The starting design is a helical minibinder of 93 residues with no reliable placement on its target, the anti-anti-sigma regulatory factor of Cyanobium gracile. All structures and outcomes here are computed, and none has been confirmed by experiment.

Target: MIHPSGILDEVSGRALLGEVCQALSAGEERVVIACEGITFMDSNGFSALVRCLKKVREAGHRLSLQSPGPQMKMVLEMTGTDKIFEVV

Starting design: SDPDDVEKEIARFFKGQNKEDLEKAGERFLKYMKKELKDIKDPKEKKAEKKRFYKQLEKTLDMLIEFAGLDDDQIEDVKGFVRRFKKEIEKLD

The two are predicted to dock like this:
């Protein structure tokens, strides 16, 4: 389970993608991102999250977002991507 | 699905969002902001928290415009929601 915290932006988004890729290389079939510590997601952070999903789908695996905060929920709902990302 | 299709999926879903769906999402965020502000007794802290919510709202708008490729009508709808929500936050004690 991956635990990003603070602002999900360009820098932390790159780190998150790296962690996701490492989990996939380790053979994880279900990658879980614990989002409770994310206080804000900007456009670069959202783009990184999309790239995480692309990488996990490319590997034939599943990505789950756990406990997204209210700002993150609003972004997912307004973009319709709450229908694309699995939220647990 | 093909990994390159994720961005196409996002664009399709956002184009499929109507004004009512955007309003519902915004109302949930406003409800959260009201709840967080209700517990703050110090007027100085409450004013500071309102400013943080203004920033979050503006940054989220900028992100949606940048990422989703909105047309002019959709941009005006989102701007209208942001203006209304700022007004409602300003009215909070």
């Amino acid at each position: 389970m991956i635990h990003p915290s603070g602002i999900l932006d360009e820098v932390s988004g790159r780190a998150l993608l790296g962690e996701v890729c490492q989990a996939l290389s380790a053979g994880e079939e279900r990658v879980v991102i614990a989002c409770e510590g994310i206080t804000f997601m900007d456009s670069n952070g959202f783009s990184a999250l999309v790239r995480c999903l692309k990488k996990v789908r490319e590997a034939g695996h599943r990505l789950s977002l756990q406990s997204p905060g209210p700002q993150m929920k609003m972004v997912l709902e307004m973009t319709g991507t709450d229908k694309i990302f699995e939220v647990v | 699905s093909d990994p390159d299709d994720v961005e196409k999926e996002i664009a399709r879903f956002f184009k499929g969002q109507n004004k009512e769906d955007l309003e519902k999402a915004g109302e949930r965020f406003l409800k959260y902001m009201k709840k967080e502000l209700k517990d703050i007794k110090d007027p100085k802290e409450k004013k500071a928290e309102k400013k943080r919510f203004y920033k979050q709202l503006e940054k989220t708008l900028d992100m949606l415009i940048e990422f989703a490729g909105l047309d002019d009508d959709q941009i005006e709808d989102v701007k209208g929601f942001v203006r209304r929500f700022k007004k409602e936050i300003e009215k909070l004690d």

## Mutant 1

Q: Binder Arg28, in helix 2, has no dependable contacts to go by. What does Arg28→Lys do?

A: Computed binding stays about level. One positive side chain replaces another, and the placement remains uncertain.

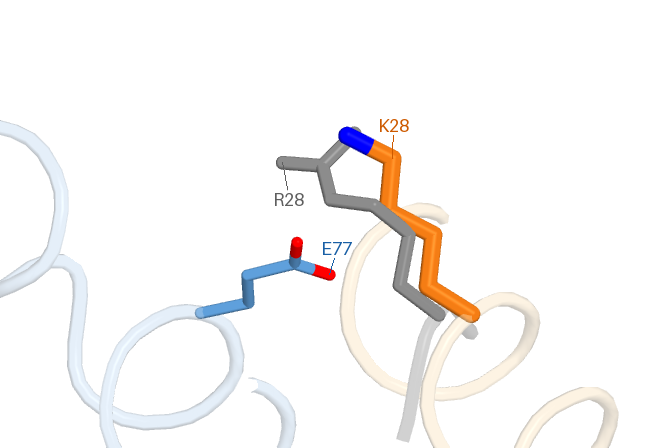
Arg28→Lys near target Glu77, with the old binder overlaid on the new pose (old side chain gray, new orange, target residues blue). Here and below, any dashes link polar atoms that lie close in one sampled model; a bond that most other predictions lack is treated as absent in the text.

## Mutant 2

Q: Glu9 in helix 1 and Tyr32 in helix 2 also lack assignable partners. How does Glu9→Gln + Tyr32→Gln fare?

A: The prediction hardly moves, so the starting design remains the current lead. Gln32 lies against target Pro70, while Gln9 finds no consistent partner.

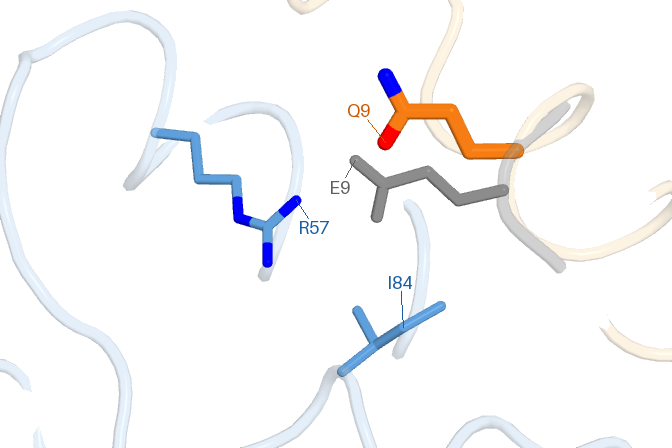
Glu9→Gln with target Arg57 and Ile84.

## Mutant 3

Q: What follows from Val6→Asn + Phe13→Ile, at helix 1 positions with no settled contacts?

A: There is no clear predicted gain or loss, and the binder still finds no definite seat.

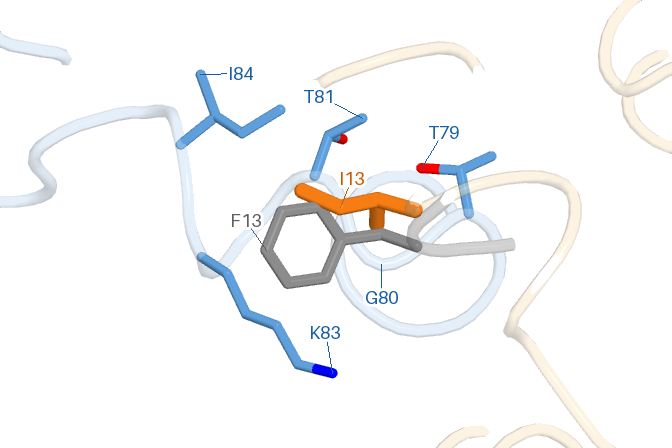
Phe13→Ile beside target residues Thr79 to Thr81, Lys83 and Ile84.

## Mutant 4

Q: From the same unplaced design, what does Phe13→Leu do alone?

A: Computed binding goes up sharply, and this becomes the current lead. Leu13 nestles against target Gly80, Lys83 and Ile84. Shape probably matters here, since neither phenylalanine nor isoleucine gives a settled placement despite being hydrophobic, although isoleucine comes with a second change.

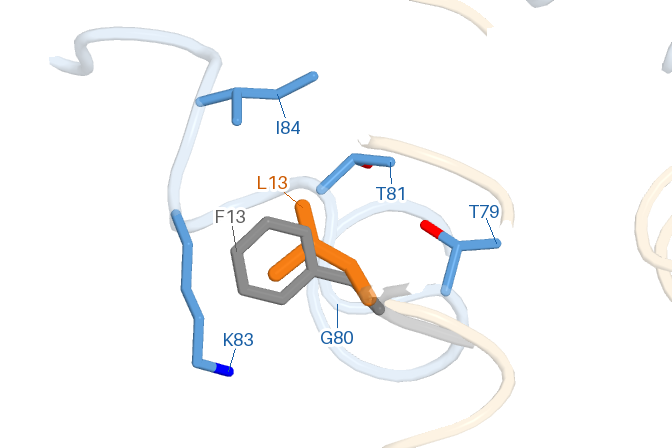
Phe13→Leu beside target residues Thr79 to Thr81, Lys83 and Ile84.

## Mutant 5

Q: Binder Phe29 in helix 2 touches target Pro70, Gln71 and Met74, and Gln56 in helix 3 touches target Phe40 and Gln71. What about Phe29→Met + Gln56→Glu?

A: The pair brings a predicted loss. Met29 meets target Met74 and Met78, leaving Pro70 and Gln71. Glu56 keeps target Phe40 and hydrogen-bonds to the Ser43 backbone, but lies against negatively charged Asp42. Charge repulsion, removal of the ring, or both may be responsible.

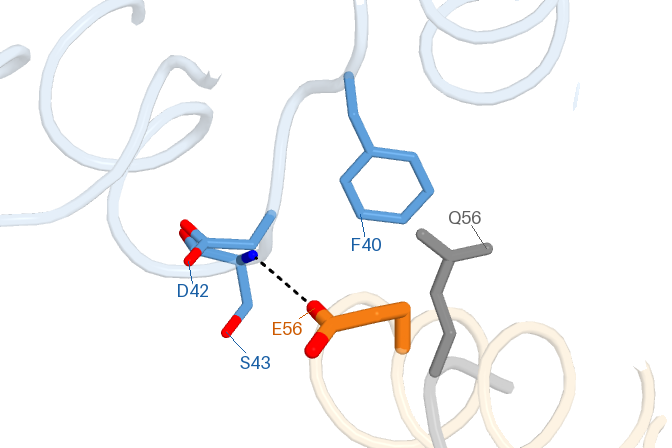
Gln56→Glu with target Phe40, Asp42 and Ser43, the old binder overlaid on the new pose.

## Mutant 6

Q: Binder Asp2, in a loop, has no regular partner, while Tyr32 rests on target Pro70. How does Asp2→Pro + Tyr32→Glu compare?

A: A predicted gain makes it the current lead. Pro2 likewise has no lasting contact, and Glu32 stays on Pro70. Binder Met33 now reaches Pro70 too, and binder Leu57 meets target Met74. Closer seating may explain the gain, but neither change can be credited alone.

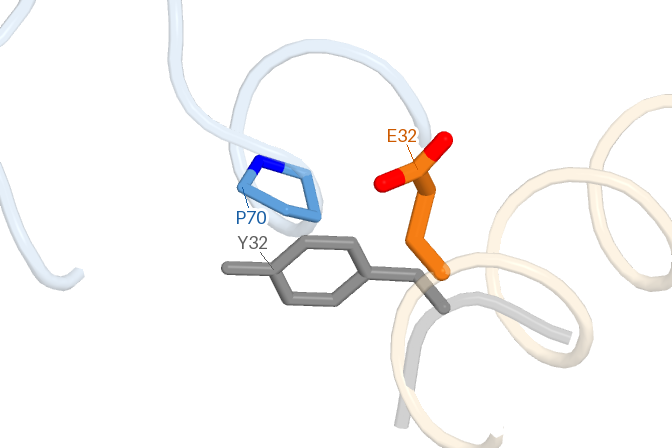
Tyr32→Glu next to target Pro70.

## Mutant 7

Q: Met63 in binder helix 3 lies against target Asp42, Ser43, Phe46 and Val75. What comes of Met63→Ile?

A: The predicted gain is large, and the change joins the current lead. Ile63 keeps those partners and adds target Met41. Binder Lys55, Gln56 and Lys59 pick up target Phe40, Gln71 and Asp42, respectively, though some contacts elsewhere lapse. The stiffer, branched side chain probably seats helix 3 more snugly.

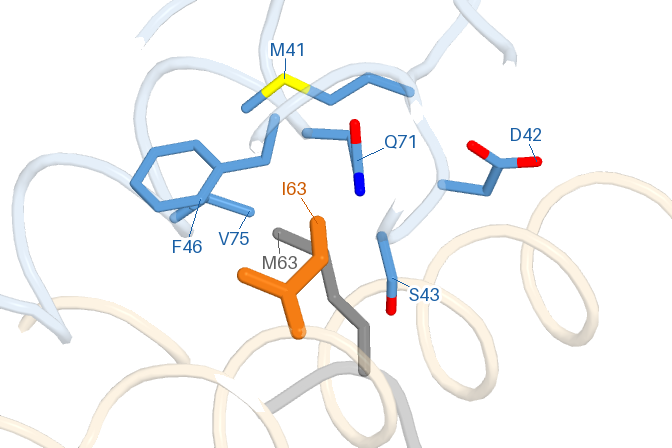
Met63→Ile among target Met41, Asp42, Ser43, Phe46, Gln71 and Val75.

## Mutant 8

Q: Neighboring Leu64 presses on target Met78. What is the effect of Leu64→His?

A: Computed binding goes down steeply. His64 only grazes target Met78 and Thr79, and the contacts of binder helix 1 rearrange. A polar ring seems a poor substitute for leucine against the greasy methionine.

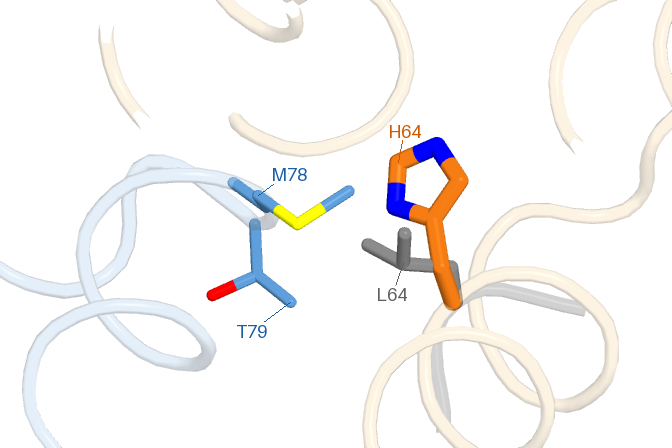
Leu64→His with target Met78 and Thr79.

## Mutant 9

Q: Phe67 in binder helix 3 sits on target Phe46 and Ser47. How does Phe67→Trp fare?

A: It gives a predicted loss. Trp67 contacts target Val50 instead, binder Ile10 loses target Phe46, and Leu13 leaves target Gly80 and Thr81. The larger ring may not fit the original spot, disturbing helix 1.

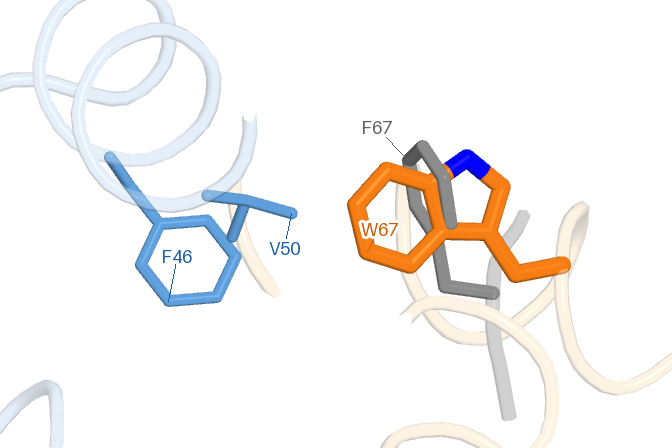
Phe67→Trp with target Phe46 and Val50, the old binder overlaid on the new pose.

## Mutant 10

Q: Binder Thr60, in helix 3, hydrogen-bonds to target Gln71 and touches Met74 and Val75. What does Thr60→Ser do?

A: Computed binding is essentially unchanged, and the current lead keeps threonine. Ser60 retains the hydrogen bond without the packing, suggesting that the methyl group adds little.

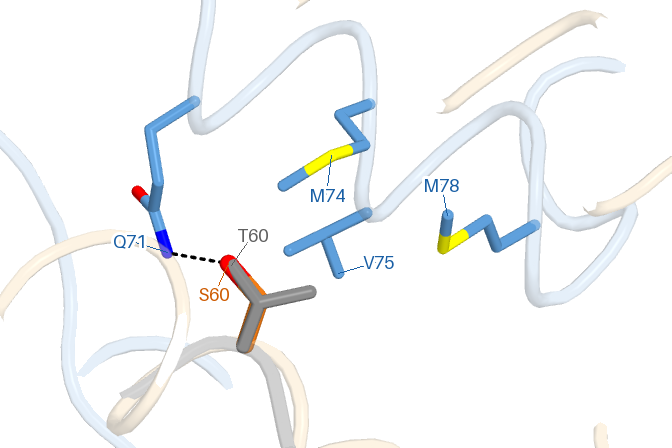
Thr60→Ser with target Gln71, Met74, Val75 and Met78.

## Mutant 11

Q: Asp4 in binder helix 1 brushes target Lys54, and Leu64 contacts target Met78. What happens with Asp4→Glu + Leu64→Asn?

A: A large predicted loss follows. Glu4 has no stable partner, while Asn64 still touches Met78. A polar group against methionine is a plausible cause, as with histidine, but this pair does not isolate it.

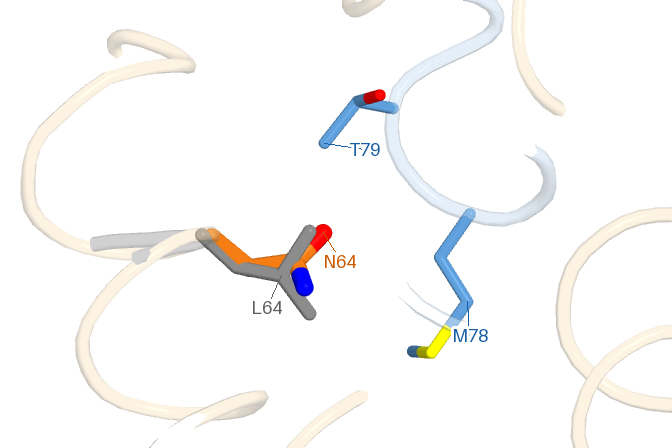
Leu64→Asn with target Met78 and Thr79.

## Mutant 12

Q: Binder Thr60 meets target Gln71, Met74 and Val75, a helical turn from where Leu64 meets target Met78. What does Thr60→Ser + Leu64→His yield?

A: Computed binding goes far down. Ser60 holds the Gln71 hydrogen bond, and His64 merely skims target Met78 and Thr79. Histidine is the likely cause, since it gives a large loss alone and serine does not.

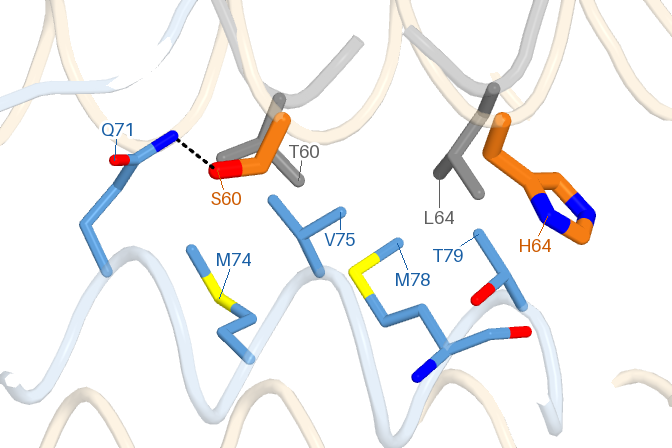
Thr60→Ser + Leu64→His with target Gln71, Met74, Val75, Met78 and Thr79.

## Mutant 13

Q: Phe14 in binder helix 1 covers target Met78 and Thr79, and its backbone hydrogen-bonds to that of Thr79. What about Phe14→Ala?

A: Predicted binding holds roughly steady, and the change is not kept. Ala14 loses Met78 but still touches Thr79 and keeps the backbone bond, which may matter more than the ring.

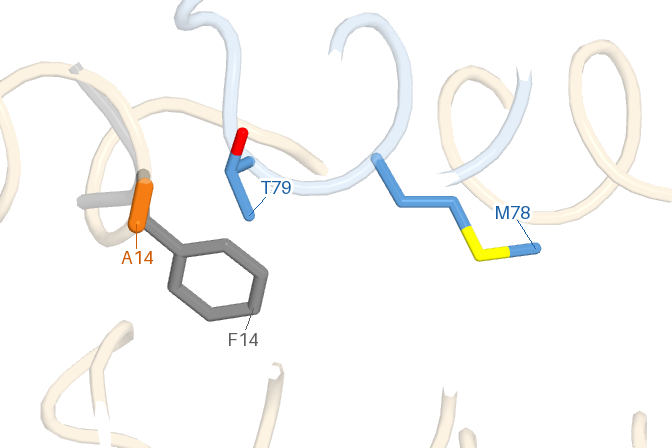
Phe14→Ala with target Met78 and Thr79.

## Mutant 14

Q: Leu22 in binder helix 2 just reaches target Met78. How does Leu22→Val compare?

A: The prediction is much the same, so leucine stays. Val22 makes fuller contact with Met78, but shifts elsewhere, including binder Ile10 leaving target Phe46, may offset that.

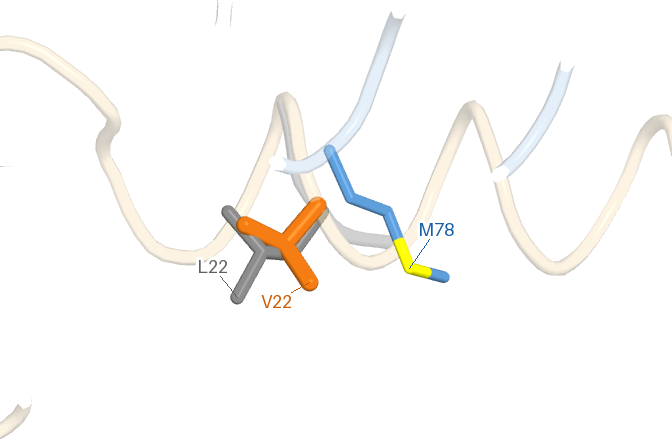
Leu22→Val beside target Met78.

## Mutant 15

Q: In the current lead, Arg28 forms a salt bridge with target Glu77. What does Arg28→Lys do in this setting?

A: It makes little difference to computed binding, and arginine remains. Lys28 forms the same bridge, so either positive side chain appears to serve.

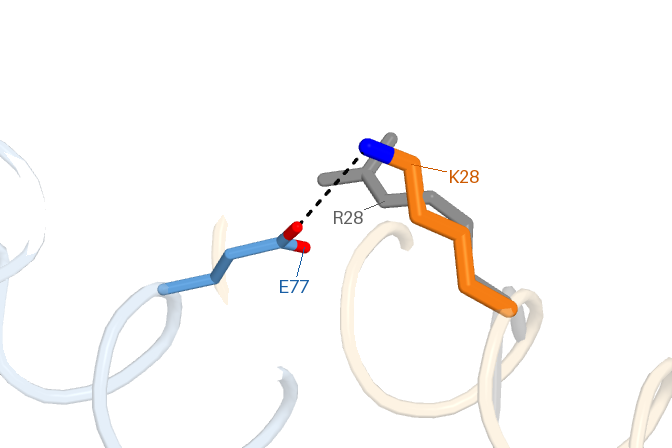
Arg28→Lys with target Glu77.

## Mutant 16

Q: Glu66 in binder helix 3 hydrogen-bonds to target Ser43. What results from Glu66→Leu?

A: Computed binding is about even, and the current lead stands. Leucine's side chain cannot make that bond and scarcely reaches Ser43. The bond may be worth little because water competes for it.

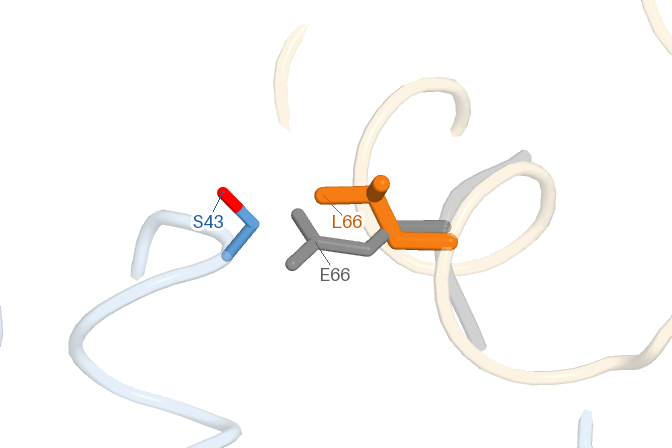
Glu66→Leu next to target Ser43.

## What this target wants

The best design is mutant 7, which carries Asp2→Pro + Phe13→Leu + Tyr32→Glu + Met63→Ile. It shows a large predicted gain over the start and a confidently modelled interface.

Final design: SPPDDVEKEIARLFKGQNKEDLEKAGERFLKEMKKELKDIKDPKEKKAEKKRFYKQLEKTLDILIEFAGLDDDQIEDVKGFVRRFKKEIEKLD

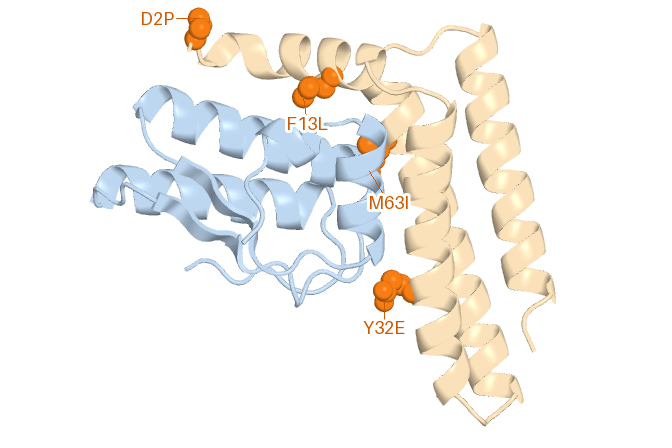
The final complex, with the target pale blue, the binder pale orange and side chains that differ from the start as orange spheres.

The predictions favor hydrophobic side chains of particular shapes on binder helices 1 and 3. These are leucine at 13 against target Gly80, Thr81, Lys83 and Ile84; isoleucine at 63 against target Met41, Phe46 and Val75; leucine at 64 on target Met78; and phenylalanine at 67 on target Phe46 and Ser47. They also favor binder Pro2 with Glu32, and keeping Phe29 with Gln56, though only as pairs.

Binder positions 14, 22, 28, 60 and 66 tolerate the substitutes tried, which preserve the backbone bond at 14, the positive charge at 28 and the hydroxyl at 60. The predictions argue against polar residues at 64, tryptophan at 67 and, less certainly, a negative charge at 56 beside target Asp42.